# Fitting a nanobody to the thioesterase PaaI

The chemical problem at this site is a mixed surface: helices carrying aromatic and aliphatic side chains sit beside charged loops and an alanine-rich strand. A binder has to cover the greasy parts without stranding polar groups away from water. The target is the hydroxyphenylacetyl-CoA thioesterase PaaI from Ilumatobacter sp., and the binder is a nanobody (VHH).

Every structure and outcome here is a model's prediction of the interface, not a lab measurement.

Target sequence: MHGRDPSAEAFGISVVDAGPGTATVEMRVAPWMCNGLGTCHGGVVFTLADSAMAFASNGGGEVAFAVAASVDLVAPASEGDVLRATATEQWSGGRTGLYDATVTRDDGSTVAVFRGRVRRTGATVLGTTVLEGDGS

Starting nanobody: QVKLEESGGGLVQAGGSLRLSCAASGRTSSIMIAGWFRQTPGKERELVAAILVLAGNTHYADSVKGRFTISRDNAKSTVYLQMNSLKPEDTAVYYCAALAPFSGGAYWGPGTQVTVSS

Numbering runs sequentially along each chain, not by an antibody scheme. Replacements are always in the binder. Each mutant is built on the baseline, the best design so far, and is carried forward only if it beats it.

## G104→S

Binder G104, in CDR3, only grazes target A54. If G104→S is tested, it should come out about level with the baseline.

The serine rests against target A54 and F55, and binder A50 reaches target F11. However, binder P101 leaves target D50, and binder W108 loses its hydrogen bond to target S7. The gains and losses plausibly cancel.

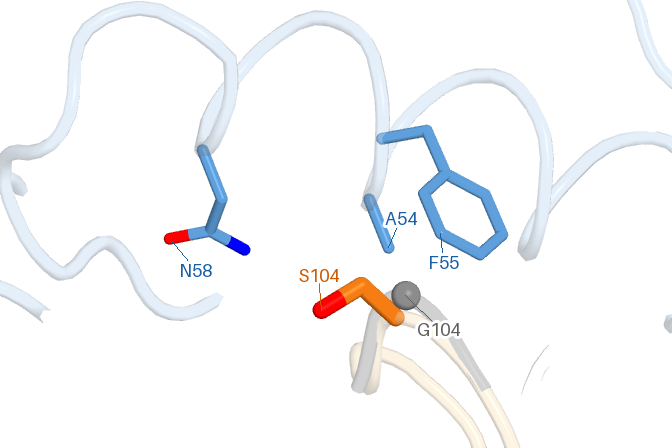
G104→S near target A54, F55 and N58, with the old side chain gray, the new one orange and target residues blue. In every panel, a dashed line is a polar contact in that particular model; the discussion ignores those that don't recur across predictions.

## L52→P and F102→I

Binder L52, in CDR2, nestles among target W32, M33, H41 and V44, while binder F102, in CDR3, lies against target A66. The double mutant should bind much less avidly than the baseline.

The model finds no reliable docking arrangement. Proline restricts the backbone and lacks leucine's reach, so it may disrupt CDR2, but the isoleucine could contribute too.

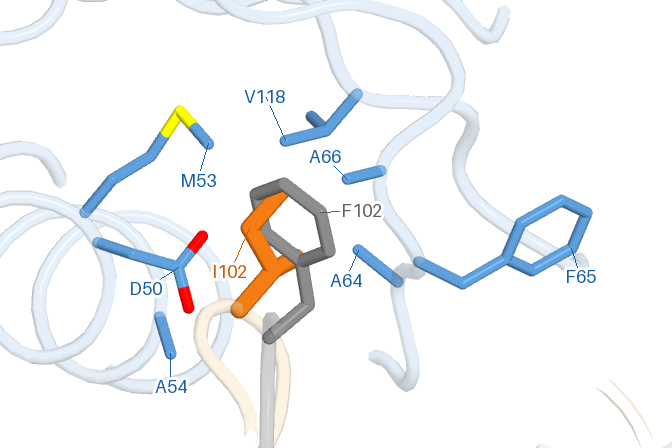
F102→I, overlaid on the earlier pose, near target D50, M53, F65 and A66.

## A55→R

Binder A55, in CDR2, sits against target H41. A55→R is likely to be highly detrimental to binding.

The arginine touches and hydrogen-bonds to that histidine, but binder L52 loses contact with it. The long, charged side chain may disturb a snug fit that is worth more than the new bond.

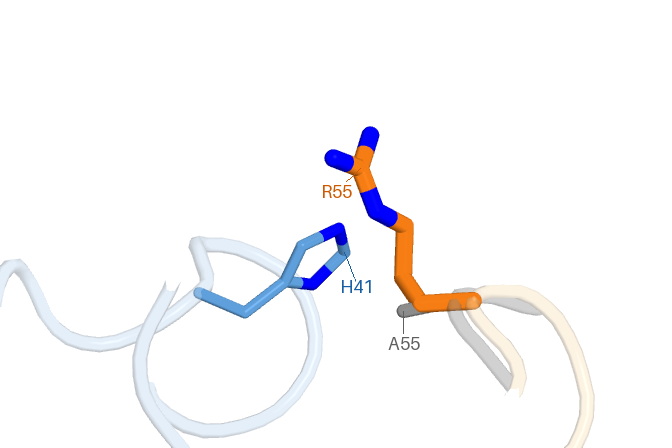
A55→R beside target H41.

## I51→V and L52→I

Binder I51 brushes target W32, and binder L52 contacts target W32, M33, H41 and V44. The predicted consequence of this pair is greatly weakened binding.

The valine makes no consistent contact, and the isoleucine keeps only target M33 and V44, although binder M32 picks up target F46. Isoleucine branches closer to the backbone than leucine, which may keep it from reaching the two rings. The valine's share is unknown.

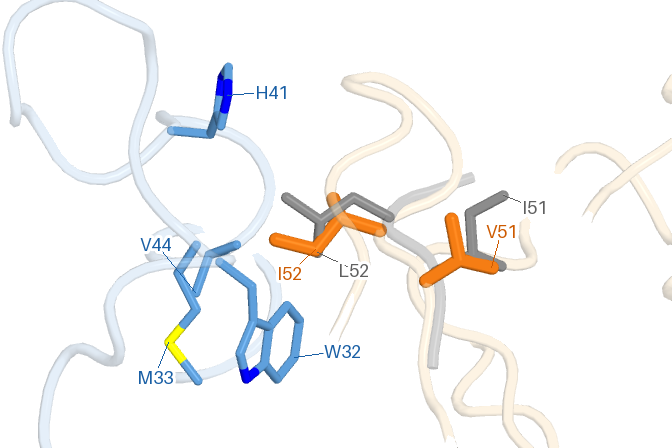
L52→I and I51→V with target W32, M33, H41 and V44.

## L52→E and L99→F

Binder L52 occupies the patch around target W32 and V44, and binder L99, in CDR3, lies against target F11 and T47. With both replaced, predicted binding deteriorates sharply.

The nanobody docks differently. The glutamate hydrogen-bonds to target H41 but abandons the rest of the patch, while the phenylalanine adds target G43 and V44 to its neighbors. A carboxylate probably suits this greasy spot poorly, and the larger ring may also displace the binder.

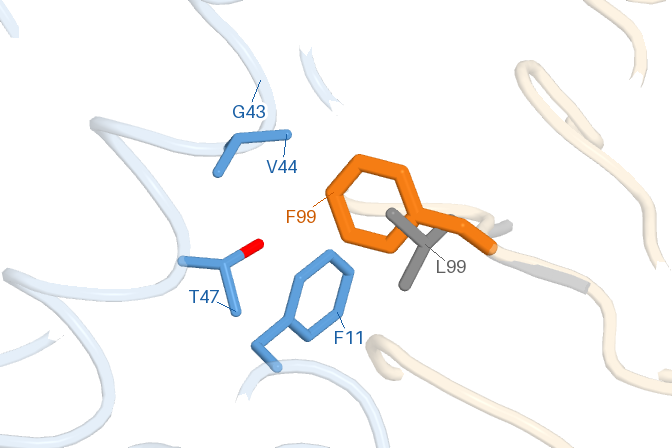
L99→F near target F11, G43, V44 and T47, with the old binder overlaid on the new pose.

## N57→L and L99→N

Binder N57, in CDR2, hydrogen-bonds to the backbone of target W32 and C34, and binder L99 covers target F11 and T47. In this variant, the modelled hold on the target is far weaker.

No dependable pose emerges. Leucine's side chain cannot make asparagine's hydrogen bonds, and asparagine is a poor cover for an aromatic ring. Either mismatch could be responsible.

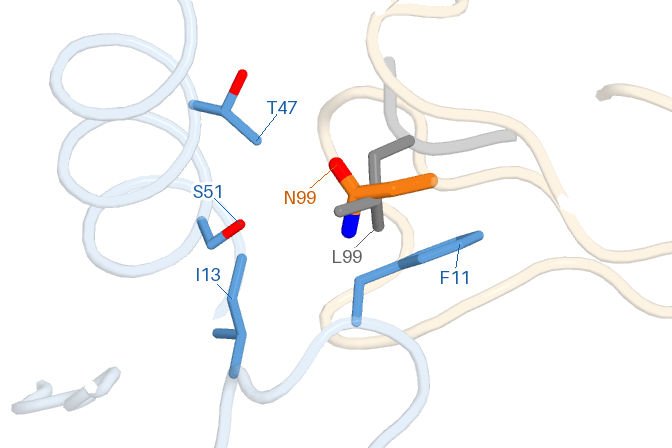
L99→N with target F11, I13, T47 and S51.

## M32→F and A34→V

In CDR1, binder M32 meets target G43, and binder A34 skims target F11. If this pair is tested, it should come out behind the baseline.

The phenylalanine adds target V44, while the valine still only skims target F11. The pose shifts: binder I33 gains target W32 and binder F102 gains target F46, but binder W108 loses its bond to target S7. The extra bulk may push the nanobody off its preferred seat.

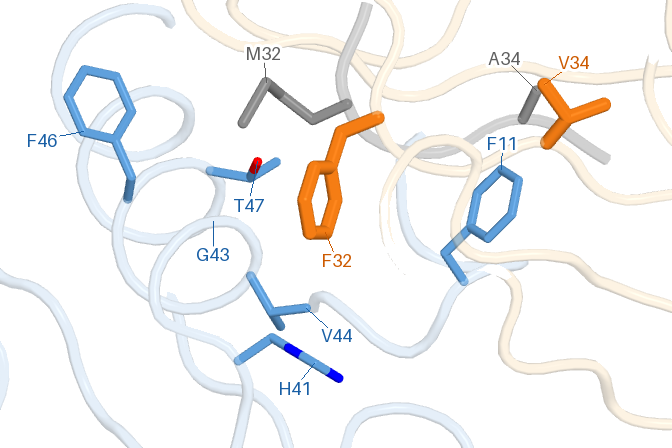
M32→F and A34→V near target F11, G43, V44 and F46.

## R27→W and A98→D

Binder R27, in CDR1, hydrogen-bonds to the backbone of target A66, and binder A98 lightly touches target F11. This mutant should bind far less avidly than the baseline.

The tryptophan finds no lasting partner, and the aspartate just reaches target P6. Binder F37 and A97 slide off target F11 toward target P6, and binder L52 loses target M33. The missing backbone bond or the new charge near a hydrophobic ring could explain the slip.

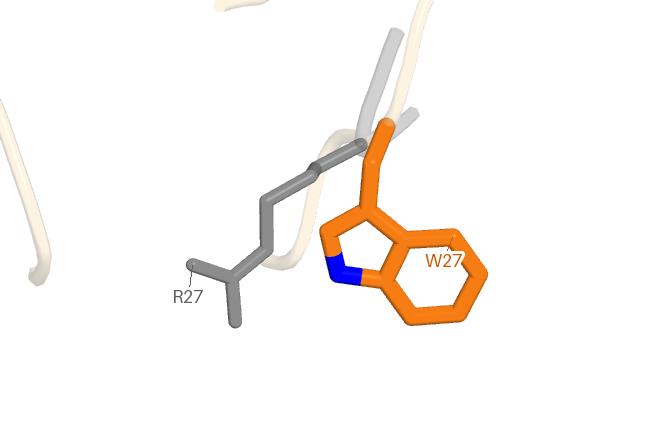
R27→W, with the old binder overlaid on the new pose and no target residue close enough to draw.

## A55→S and G105→A

Binder A55 rests on target H41, whereas binder G105, in CDR3, has no regular partner. Together, these replacements are likely to be detrimental to binding.

The serine retains only a glancing contact with target H41, and the alanine grazes target D5. A hydroxyl may suit the histidine contact less well than a plain methyl, or CDR3 may need glycine's flexibility.

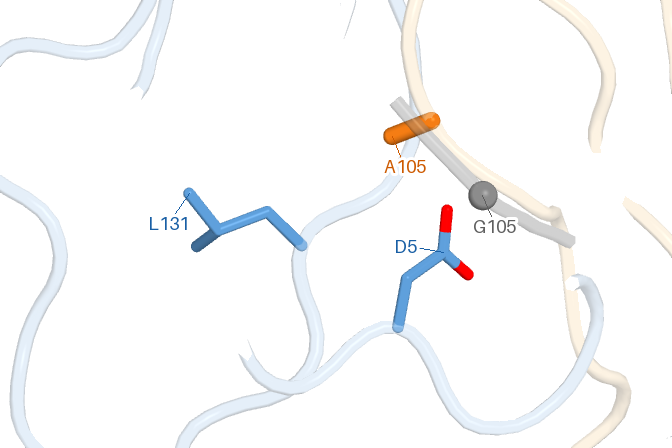
G105→A near target D5 and L131, with the old binder overlaid on the new pose.

## G104→S and A106→G

Binder G104 is marginally in touch with target A54, and binder A106 sits against target S7. The predicted consequence is strengthened binding, and this mutant becomes the baseline.

The serine settles against target A54, while the glycine hardly meets target S7. The backbones of binder A98 and Y107 now hydrogen-bond to that serine of the target, and binder L99 reaches target A8. Binder P101 again loses target D50, and binder W108 its bond to target S7.

Since G104→S alone is neutral, the gain points to A106→G, by itself or in combination. Removing the methyl probably lets the CDR3 backbone approach the target helix.

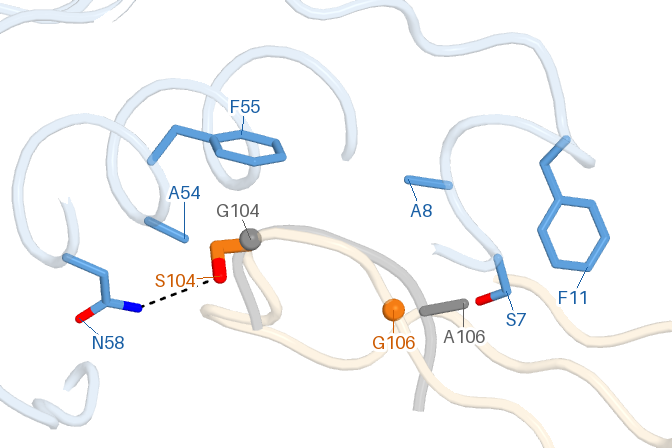
G104→S and A106→G near target S7, A8, A54 and F55.

## M32→R and L52→P

In this baseline, binder M32 leans on target F46, and binder L52 still contacts target W32, M33, H41 and V44. With these replacements, predicted binding deteriorates severely.

The model cannot place the nanobody with confidence. Both mutants containing L52→P behave this way, which casts suspicion on the proline without clearing the arginine.

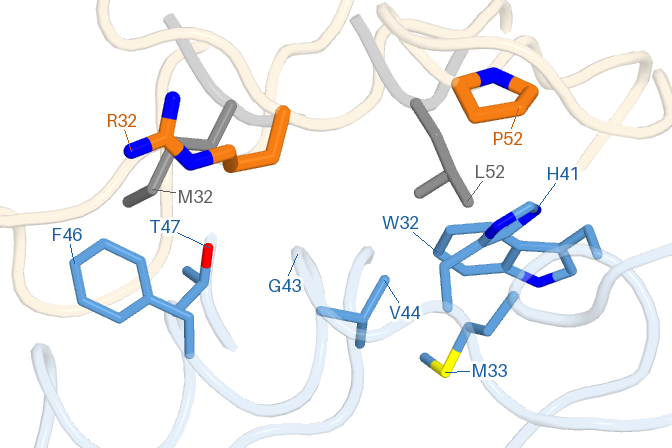
L52→P and M32→R with target W32, M33, H41, V44 and F46.

## A34→M and L99→M

Binder A34 brushes target F11, and binder L99 touches target A8, F11 and T47. In the double methionine variant, the modelled hold is weaker.

Both positions keep the same neighbors, so the contacts do not explain the loss. Methionine's greater flexibility may make it costlier to fix in place.

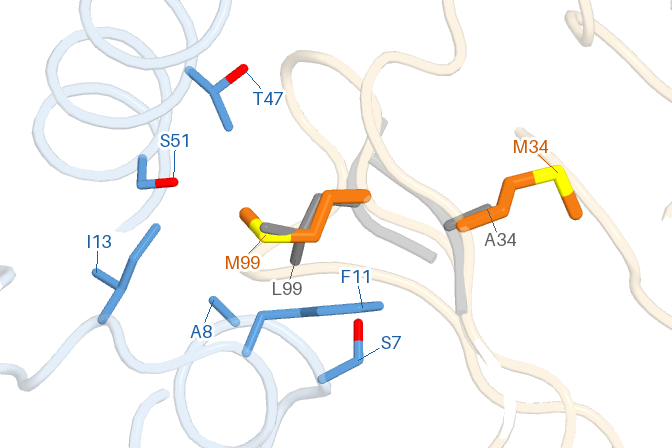
L99→M and A34→M near target A8, F11, I13 and T47.

## G35→A and Y107→W

Binder G35 just reaches target F11, and binder Y107 hydrogen-bonds to target S7 through its backbone. If this pair is tested, it should come out far behind the baseline.

The alanine has no stable contact, and the tryptophan only skims target P6. The pose moves, taking binder F37 and A97 off target F11 and breaking the bond from binder A98 to target S7. Added bulk at either position may prevent the helix from seating properly.

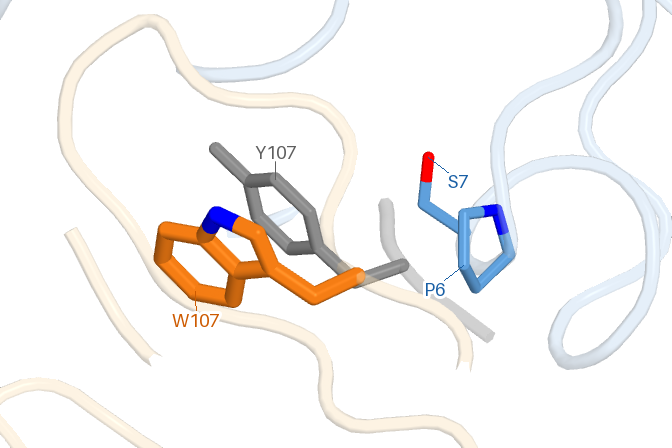
Y107→W near target P6 and S7.

## Y107→E

Binder Y107 engages target S7 with a backbone hydrogen bond. The Y107→E mutant should bind about as well as the baseline, so the tyrosine stays.

The glutamate keeps the same bond. A main-chain interaction can survive a drastic side-chain change, and the aromatic ring apparently adds little here.

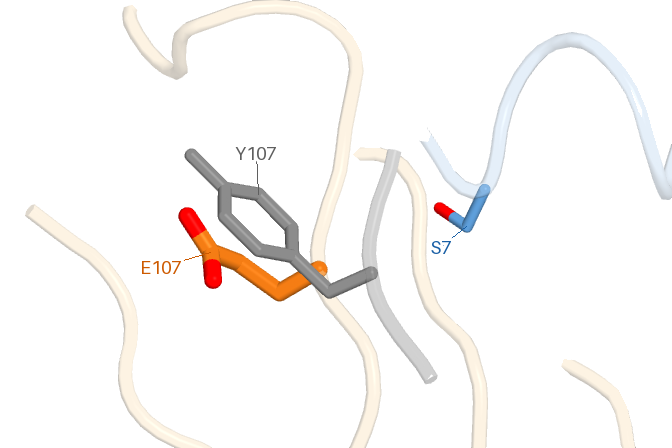
Y107→E beside target S7.

## L99→T

Binder L99 spans target A8, F11 and T47. L99→T is likely to be detrimental to binding.

The threonine keeps target A8 and F11 but falls short of target T47, and a new contact between binder P101 and target F46 does not compensate. This single replacement suggests that leucine's length and nonpolar shape fit the space particularly well.

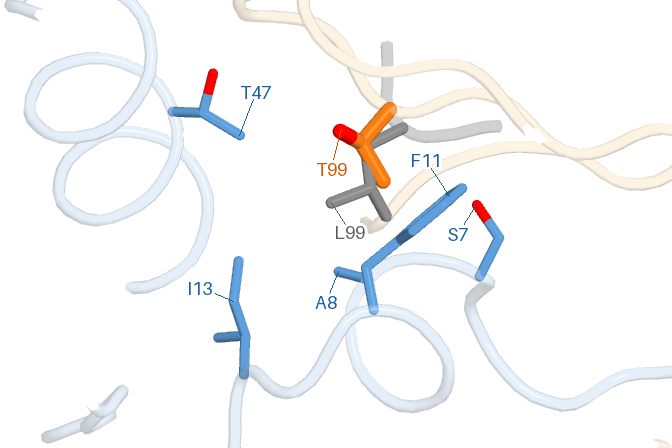
L99→T with target S7, A8, F11, I13 and T47.

## M32→E and F102→L

Binder M32 touches target F46. In this baseline, binder F102 bonds through its backbone to target D50 and contacts target M53, A54, S57, A64, F65, A66 and V118. The predicted consequence of the pair is strengthened binding, and it becomes the baseline.

The glutamate lies against target G43, without a salt bridge. The leucine keeps the backbone bond and rests on target A66 and A68. Binder I33 gains target W32, and binder P101 gains target F46. A smaller side chain may sit more comfortably on the strand despite touching less, but neither replacement can be credited alone.

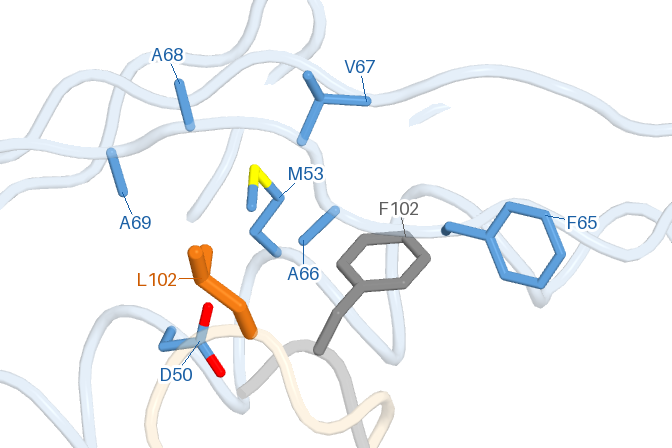
F102→L near target D50, M53, A66 and A68.

## I33→Y and L99→W

Binder I33 contacts target F11 and W32, and binder L99 contacts target A8, F11 and T47. With both replaced, predicted binding deteriorates.

The tyrosine hydrogen-bonds to the backbone of target G43 and V44, but the tryptophan lies by target P6, S7 and A10. In the shifted pose, binder F37 loses target A10 and F11, and binder E32 loses target G43. The large rings probably overfill the space around target F11.

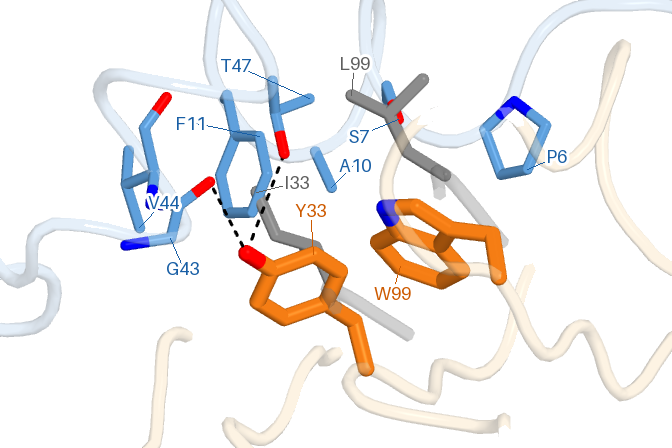
L99→W and I33→Y near target P6, S7, F11, G43 and V44.

## A100→G

Binder A100, in CDR3, makes only faint contact with target D50. In the A100→G variant, the modelled hold is stronger, and the glycine is kept.

The glycine itself merely grazes target T47 and D50, and the gains appear elsewhere. Binder R45 forms a salt bridge with target D5, binder L102 reaches target A69, and binder S104 hydrogen-bonds to the backbone of target A66. Glycine's freedom likely lets the loop settle into a better fit.

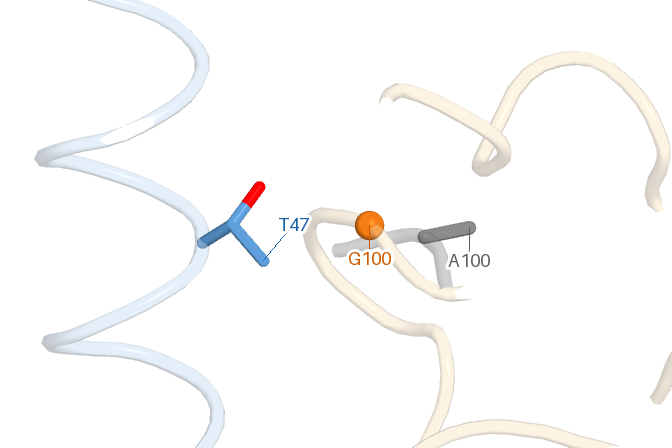
A100→G near target T47.

## What this target wants from a binder

The best design carries M32→E, A100→G, F102→L, G104→S and A106→G. It is predicted to bind far better than the starting nanobody, with a confidently modelled interface.

Final nanobody: QVKLEESGGGLVQAGGSLRLSCAASGRTSSIEIAGWFRQTPGKERELVAAILVLAGNTHYADSVKGRFTISRDNAKSTVYLQMNSLKPEDTAVYYCAALGPLSSGGYWGPGTQVTVSS

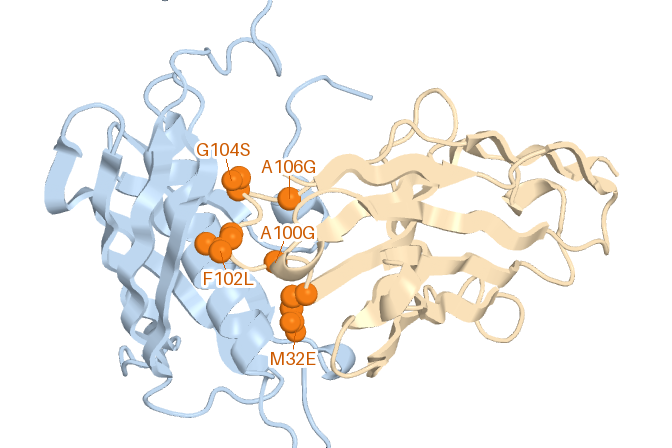
The final complex, with the target pale blue, the binder pale orange and side chains that differ from the start as orange spheres.

The predictions favor two well-fitted hydrophobic anchors. Binder L52 covers target W32, M33, H41 and V44, flanked by a small alanine at binder position 55. Binder L99 joins binder I33, F37 and A97 around target F11. Every mutant that alters either leucine is predicted to bind worse, although only L99→T isolates the effect.

Around these anchors, the models favor hydrogen bonds involving main-chain atoms. Binder N57 meets the backbone of target W32 and C34, binder R27 and S104 meet that of target A66, and the CDR3 backbone bonds to target S7 and D50. Glycines at binder positions 100 and 106 appear to enable this close approach, with leucine at 102 lying along the target strand and binder R45 pairing with target D5. Binder position 107 accepts glutamate as readily as tyrosine.

The predictions argue against proline or charge at binder position 52, arginine at 55, and added bulk around target F11. Here, a new hydrogen bond or a larger side chain does not appear to pay if it unseats an anchor.